The target is a YHS domain-containing protein from Pseudomonadota, and the site considered here spans strands, helices and loops.

Target sequence: MTLTRRRAIAIALASMTAGFPVLAEELISTDSSNLALSGYDPVAYFTQSKPVEGSPDINLEWQGANWQFASPEHRAMFADNPDKYAPRYGGFCAGGMSLGRKTVVDPEAWMIVDGKLFMGGSHGAIAYMEKDTDEKIAKADKNWETLGVTN

The binder is a nanobody, which starts as: EVQLLESGGGEVQPGGSLRLSCAASGSISRYSFLSWYRQAPGKQREWVSTIGVDDVTNYAESVKGRFTISRDNAKNTLYLQMSSLRAEDTAVYYCARTLSGSSWRTDNASYWGQGTLVTVKP

Predicted complex (target, then binder):
């Protein structure tokens, strides 16, 4: 279990408390500047059926990460219903998640199943997920219960 | 696995119309990207049209304005309404499903039907 949270802003050092707070693990896959999905617009996969880069000027903080959008309209859609548009498993690779690990993704490697966005680390990871899809999603969901929580 | 079966092909005069259907053996709402492709004799298979989430449609430039893709999730059926048909539209037409929406390229389709032949007479 990892106890670190990836953020651009330093966490205050008031954590001298002896308790065992459950800290957020990496809930959202981000780069070193806390940018989710490499700056790609998560709504565009739904509205335009393709990966579209967002703009640094059109952004929103959600779940501790910075999300970028191609339009103010897409930002508003995400803000209104983030559970619909955010990629499953915090944007970590679905194939990796089905195998019990967090791996980074390629914004060009994606699929939508039953109205939910899944990312892959490669087109090969997406091809892996396309076989026995329901079983692999169920495994990824189960693994996310432990990997996607802060203790 | 969802299986796909195309129908509605046939012979038609230039300027005519046809409607192709693609019956799926299971729910197509689960697969958010459904596409039509075609392959003319001696040519590589080419993308024709895709319908994605929220019924967002995309068309190859060669068919834009003449073809309309649609789907009926309740009947698990994809349609291609073709009008103003031309000789170059002669091909075997295939429907396909794609879980990956990375592009309209043929290498992204998970499976293909057997195809339905459309012949536009010269």
């Amino acid at each position: 279990m990892t106890l670190t949270r990836r953020r651009a802003i330093a966490i205050a050092l008031a954590s001298m408390t002896a308790g065992f707070p459950v800290l957020a693990e990496e809930l959202i896959s981000t780069d070193s500047s806390n940018l989710a999905l490499s700056g790609y617009d998560p709504v565009a996969y739904f509205t335009q059926s393709k990966p579209v880069e967002g703009s640094p000027d059109i952004n929103l903080e959600w779940q501790g990460a910075n999300w970028q959008f191609a339009s103010p309209e897409h930002r508003a859609m995400f803000a209104d219903n983030p559970d619909k548009y955010a990629p499953r498993y915090g944007g970590f690779c679905a194939g990796g998640m089905s195998l019990g690990r967090k791996t980074v993704v390629d914004p060009e490697a994606w699929m939508i199943v039953d109205g939910k966005l899944f990312m892959g680390g490669s087109h090969g990871a997406i091809a892996y997920m396309e076989k026995d899809t329901d079983e692999k999603i169920a495994k990824a969901d189960k693994n996310w219960e432990t990997l996607g929580v802060t203790n | 696995e969802v299986q796909l079966l195309e129908s509605g092909g046939g012979e038609v005069q230039p300027g005519g119309s046809l409607r192709l259907s693609c019956a799926a053996s299971g729910s197509i709402s689960r697969y958010s990207f459904l596409s039509w492709y075609r392959q003319a004799p001696g040519k590589q298979r080419e993308w024709v049209s895709t319908i994605g989430v929220d019924d967002v449609t995309n068309y190859a430039e060669s068919v834009k304005g003449r073809f309309t893709i649609s789907r009926d999730n309740a009947k698990n059926t994809l349609y291609l309404q073709m009008s103003s048909l031309r000789a170059e539209d002669t091909a075997v037409y295939y429907c396909a499903r794609t879980l990956s929406g990375s592009s309209w390229r043929t290498d992204n389709a998970s499976y293909w039907g057997q195809g339905t032949l459309v012949t536009v007479k010269p």

Numbering runs sequentially along each chain, without an antibody scheme. On the target, the site comprises strand residues W110 to V113, loop residues S49, D114 and G115, and helical residues F46, T47, K84, H123, I126, E130, T133 and D134. Every structure, gain, loss and tie described here is computed rather than measured.

Problem: Round 1 makes R105K in the binder's CDR3. The starting design, which is the current lead, cannot be placed reliably on the target, so its contacts are unknown. What does exchanging one positive side chain for another do?

Solution: The variant performs about the same in silico. Its placement is still uncertain, and the mutation is not kept.

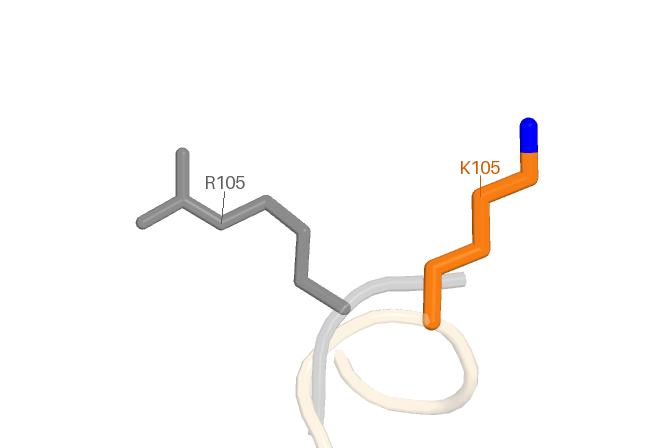
Binder mutation R105K, with the old side chain gray and the new one orange; target residues, otherwise blue, are too distant to draw. The close-ups each come from a single predicted structure, whose polar contacts are dashed; only those that persist from model to model count as bonds in the text.

Problem: Round 2 tries G101L in CDR3, giving a glycine with no known partners a hydrophobic side chain. Does this help or hurt?

Solution: It is expected to hurt, and no dependable binding mode emerges. The loop may need glycine's flexibility or small size.

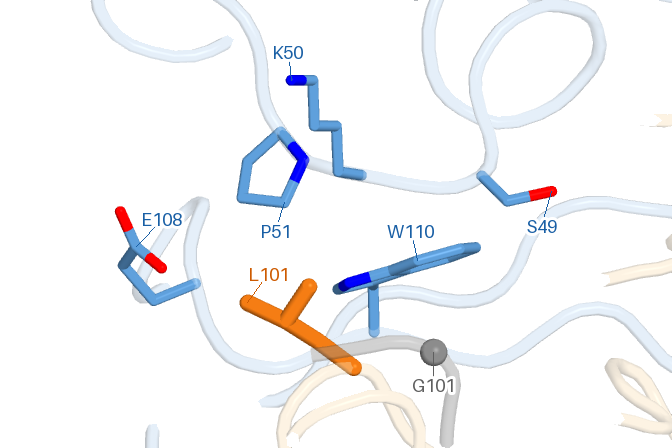
G101L with target residues S49, E108 and W110.

Problem: Round 3 combines R30K/V53M/S102I, one mutation in each CDR, all at positions with unknown contacts. How does it compare with the current lead?

Solution: It underperforms in silico. With three mutations and no trustworthy placement, the cause cannot be assigned.

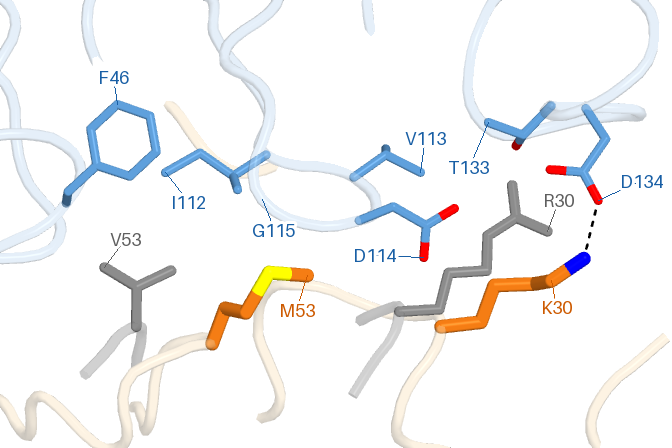
R30K and V53M with target residues F46, I112, D114 and D134.

Problem: Round 4 makes S100V in CDR3, replacing a small polar residue of unknown role with a branched hydrophobic one. What happens?

Solution: The modelled interaction gets weaker. No reliable contacts explain this, though valine may be too bulky here.

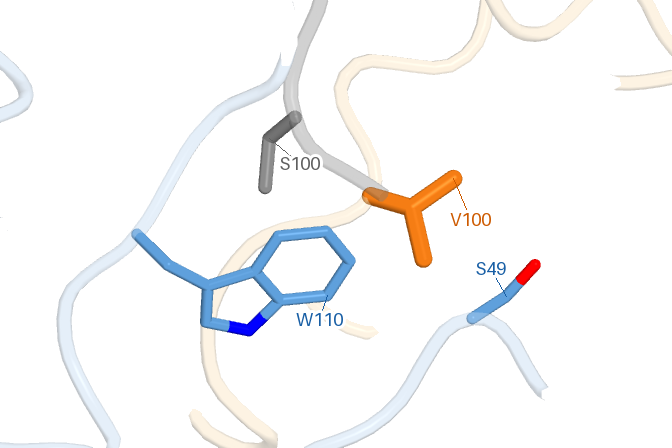
S100V near target S49 and W110, with the old binder overlaid on the new pose.

Problem: Round 5 swaps two CDR2 valines, neither with established partners, for aromatic residues through V53W/V56H. How do the rings fare?

Solution: The pair is predicted to destabilize the complex. The binding mode stays unresolved, so crowding is only a guess.

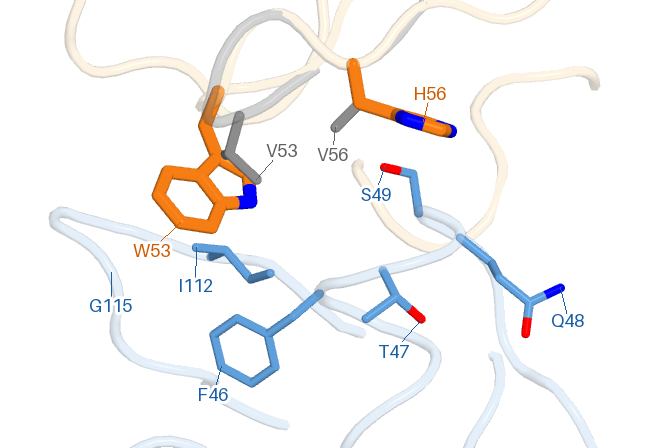
V53W/V56H near target F46, T47 and I112, with the old binder overlaid on the new pose.

Problem: Round 6 removes a positive charge from CDR1 and adds one to CDR3 with R30Q/G101K, again without known contacts. What is the effect?

Solution: The variant underperforms in silico and finds no settled position. Losing glycine could contribute, as in round 2.

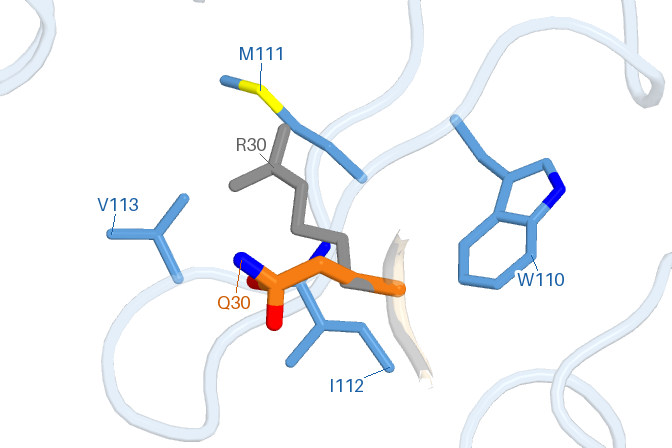
R30Q near target W110 to V113, with the old binder overlaid on the new pose.

Problem: Round 7 makes S32A, removing a CDR1 hydroxyl whose partners are unknown. Does the prediction move?

Solution: The modelled interaction is essentially unchanged, and the placement remains uncertain. The starting design stays the current lead.

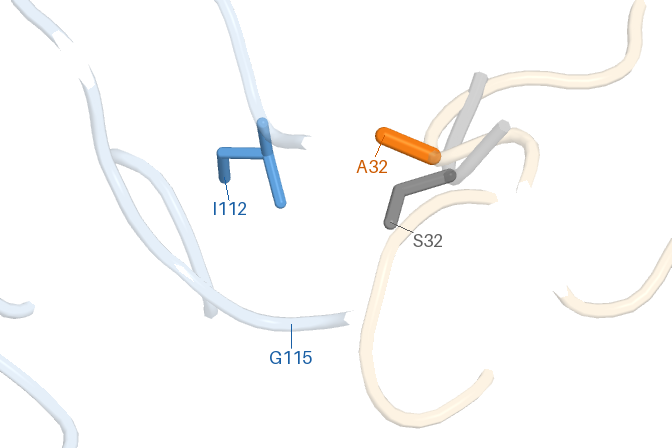
S32A with target residues I112 and G115.

Problem: Round 8 tries R30K/G101I, keeping the CDR1 charge and putting a branched residue in CDR3. With no contacts to go on, what would you expect?

Solution: The combination is expected to hurt. It yields no reliable structure, but fits the earlier losses on replacing G101.

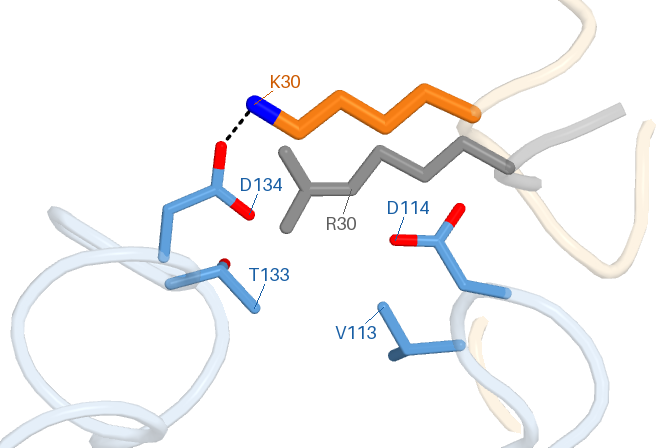
R30K with target residues V113, D114, T133 and D134.

Problem: Round 9 replaces three serines of unknown role through S32A/S100A/S102H. How do two alanines and a histidine compare?

Solution: This variant outperforms the start in silico and becomes the current lead, carrying all three mutations forward. It also has a credible binding mode. Binder A32 rests against target I112, binder H102 meets target H123, and binder A100 grazes target W110, M111, I126 and E130. Alanine plausibly suits these close, largely hydrophobic surroundings, while histidine offers a ring-to-ring contact. Since S32A alone is neutral, the CDR3 mutations probably matter, but neither is isolated.

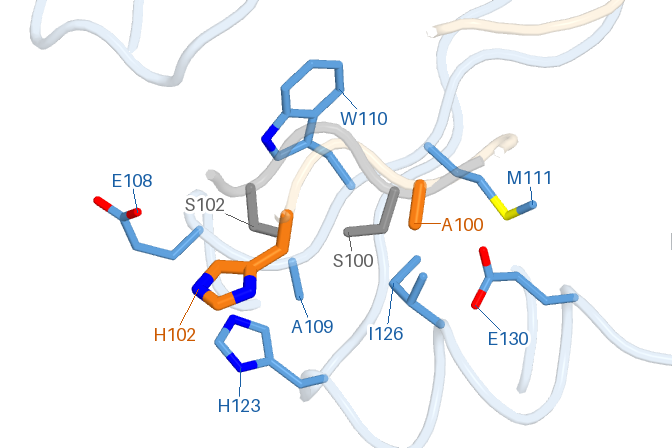
S100A and S102H with target residues W110, M111, H123, I126 and E130.

Problem: Round 10 makes R30K/R105K/Y111D. Binder R30 lies against target V113 and D114, forms salt bridges with D114 and D134, and shares a backbone hydrogen bond with D114. Binder R105 and Y111, in CDR3, have no lasting target contacts. What follows?

Solution: The modelled interaction gets much weaker, and the defined placement is lost. Lysine may not reproduce arginine's contacts, or aspartate may disturb CDR3. R105K alone is neutral, although only tested in the starting design.

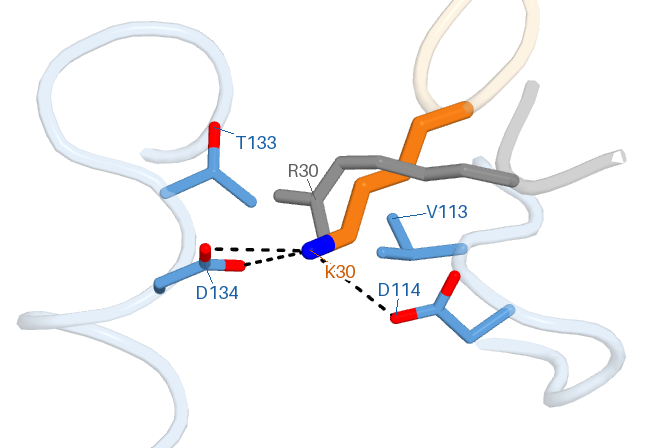
R30K beside target residues V113, D114 and D134.

Problem: Round 11 tries D54W/A100K/G101W. Binder D54, in CDR2, brushes target F46 and K84. Binder A100 lightly contacts target W110, M111, I126 and E130, and binder G101 shares a backbone hydrogen bond with target W110. What do larger side chains do?

Solution: They are predicted to destabilize the complex severely, leaving no dependable pose. Bulk at positions 100 and 101 may push CDR3 off the target strand, although the individual effects cannot be separated.

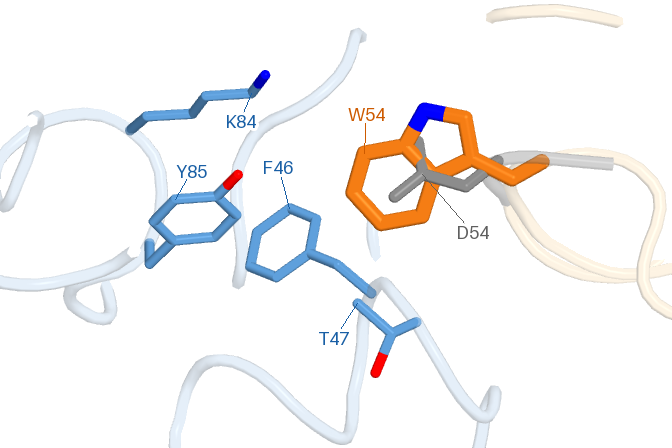
D54W with target residues F46, T47, K84 and Y85.

Problem: Round 12 combines R30K/A32L/V53T. Binder R30 bridges target D114 and D134, binder A32 touches target I112, and binder V53 sits against target F46 and I112. How does this set fare?

Solution: It underperforms badly in silico, and the binder can no longer be placed reliably. Leucine could overfill the space beside target I112, and threonine would bring a hydroxyl to a hydrophobic patch. Lysine may also contribute.

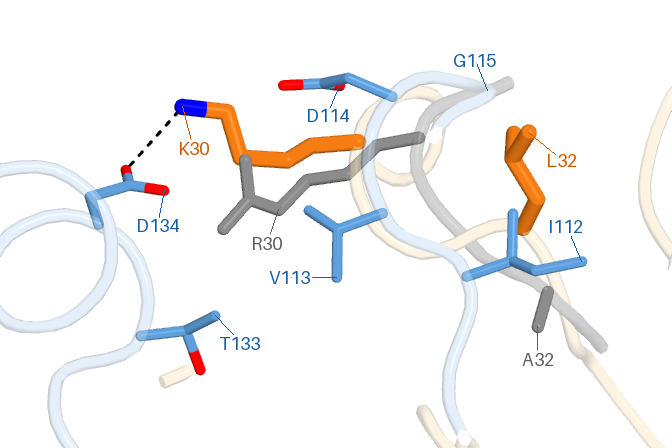
R30K and A32L with target residues I112, V113, D114 and D134.

Problem: Round 13 makes T98N in CDR3, where the threonine only skims target E130. Does a different polar side chain matter?

Solution: The mutation is expected to hurt. N98 has no persistent target contact. So slight a lost contact hardly explains the result, and threonine may also support the loop's shape.

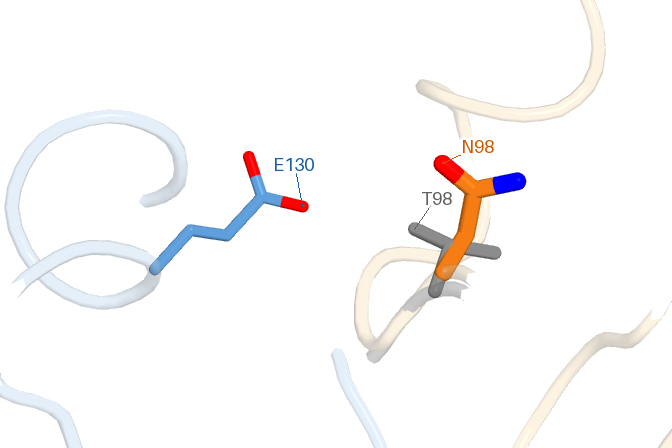
T98N with target residue E130.

Problem: Round 14 tries V53L/A100L. Binder V53 contacts target F46 and I112, while binder A100 just reaches target W110, M111, I126 and E130. What does more hydrophobic surface do?

Solution: The modelled interaction becomes far weaker, with no clear binding mode. Space may be limited at either position; at 100, that would agree with the valine and lysine variants.

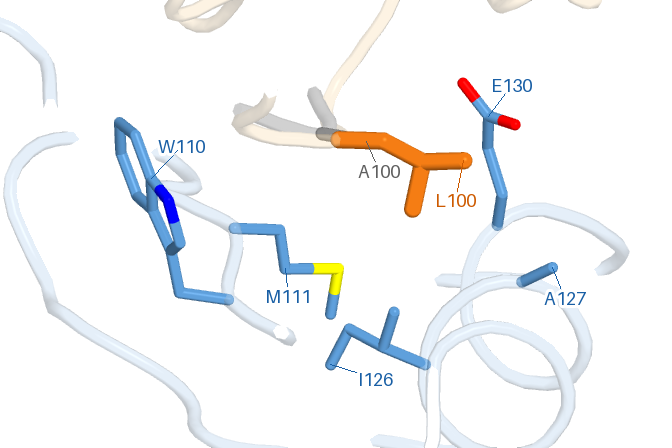
A100L with target residues W110, M111, I126 and E130.

Problem: Round 15 makes G101N. The glycine's backbone hydrogen-bonds to that of target W110. What happens when a modest polar side chain is added?

Solution: This single mutation is predicted to destabilize the complex greatly, and the placement becomes uncertain. Every variant replacing G101 has lost ground, whatever its chemistry, suggesting that the pairing needs a backbone shape or close approach that glycine allows.

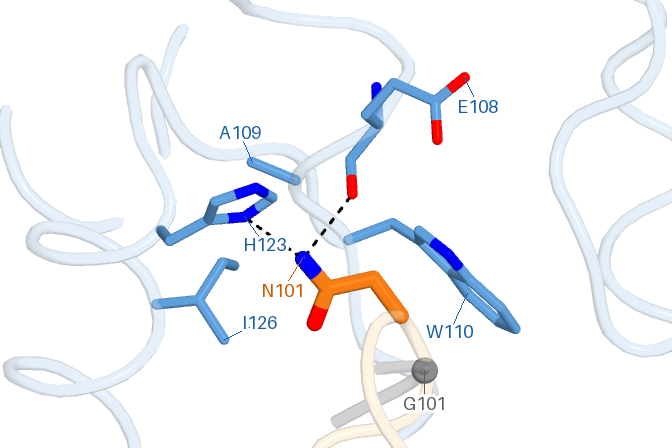
G101N with target residues E108, W110, H123 and I126.

Problem: Round 16 makes D54L in CDR2, where the aspartate has marginal contact with target F46 and K84. How does trading charge for hydrocarbon work out?

Solution: It is expected to help, and D54L joins the current lead. Binder L54 settles against target F46 and T47. Leucine probably suits the phenyl ring better than a carboxylate, which is costly to remove from water.

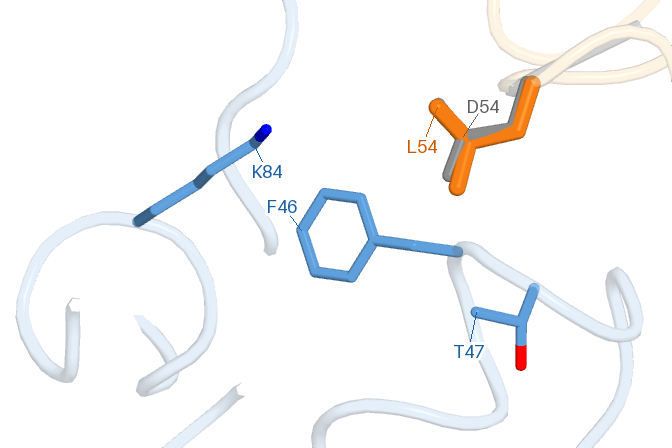
D54L with target residues F46, T47 and K84.

Problem: Round 17 tries R30Y/S103R. Binder R30 contacts target V113, pairs with the backbone of D114 and makes salt bridges to D114 and D134. Binder S103, in CDR3, has no regular partner. What does moving the positive charge do?

Solution: The modelled interaction gets much stronger, and both mutations enter the current lead. Binder Y30 gives up the salt bridges but keeps the backbone bond, lies against target V113 and D134, and hydrogen-bonds to D134. Binder R103 forms a salt bridge with target E130, and binder W104 now meets target S49. The pair seems to add an anchor while preserving the CDR1 one, though neither mutation can be credited alone.

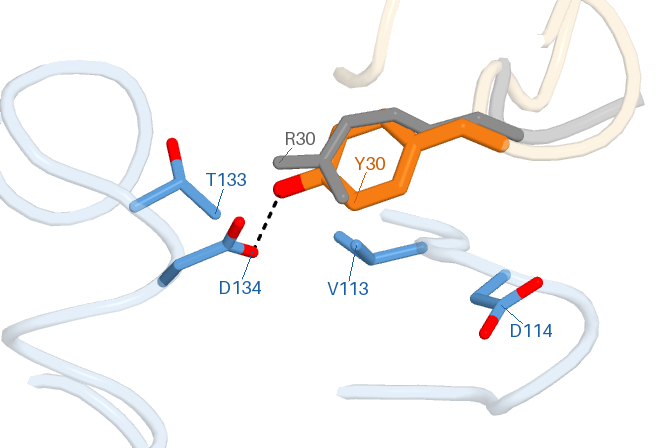
R30Y with target residues V113, D114, T133 and D134.

Problem: Round 18 makes L54V/R103H. Binder L54 leans on target F46, and binder R103 pairs with target E130. How do shorter side chains perform?

Solution: They underperform by a wide margin in silico, and the pose is no longer reliable. Valine may fall short of F46, and histidine, shorter than arginine and mostly uncharged, is unlikely to sustain the salt bridge. Neither mutation is kept.

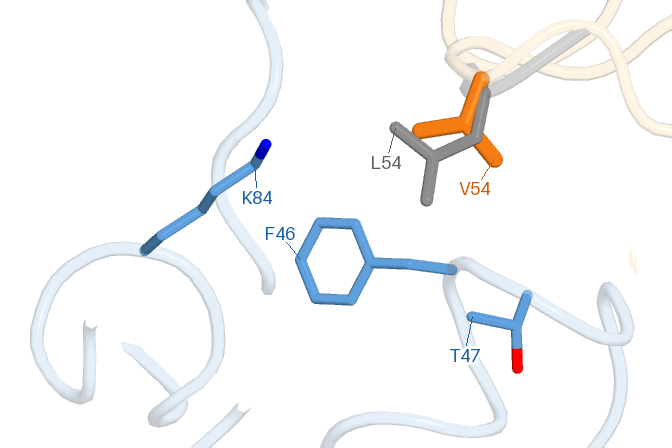
L54V near target F46, T47 and K84, with the variant overlaid on the earlier design's pose.

The best design overall comes from round 17 and carries R30Y/S32A/D54L/S100A/S102H/S103R. It far outperforms the start in silico, and its interface is predicted with confidence.

Final sequence: EVQLLESGGGEVQPGGSLRLSCAASGSISYYAFLSWYRQAPGKQREWVSTIGVLDVTNYAESVKGRFTISRDNAKNTLYLQMSSLRAEDTAVYYCARTLAGHRWRTDNASYWGQGTLVTVKP

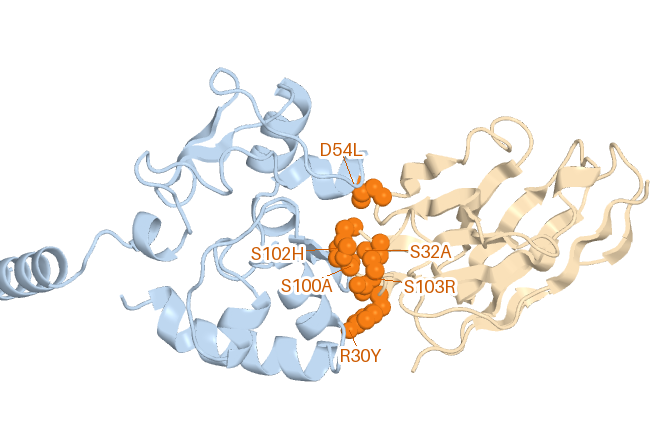
The whole final complex, with the target pale blue, the binder pale orange and side chains that differ from the start as orange spheres.

The predictions favor a binder that pairs its backbone with the target stretch from W110 to D114. Binder G101, L99 and Y30 hydrogen-bond to the backbones of target W110, I112 and D114, respectively. Nonpolar side chains surround this pairing: binder L99 against target M111, V113 and T133, binder A32 against target I112, and binder F33 against target W110 and S49. In CDR2, the favored residues are medium-sized and aliphatic, with V53, L54 and V56 together covering target I112, F46 and T47.

Around that core, the models favor tyrosine at binder position 30 for target V113 and D134, histidine at 102 for target H123, and a long positive side chain at 103 for target E130, although each was gained alongside other mutations. Binder W104 adds a hydrogen bond to the backbone of target S49. Like F33 and L99, it is never varied, so its role rests on the modelled structure alone.

The predictions argue most clearly against replacing binder G101. They also favor keeping T98 and a small residue at 100. On the less direct evidence of combined mutations, they disfavor lysine at 30, bulk at 32, departures from valine at 53, and shortening L54 and R103 together.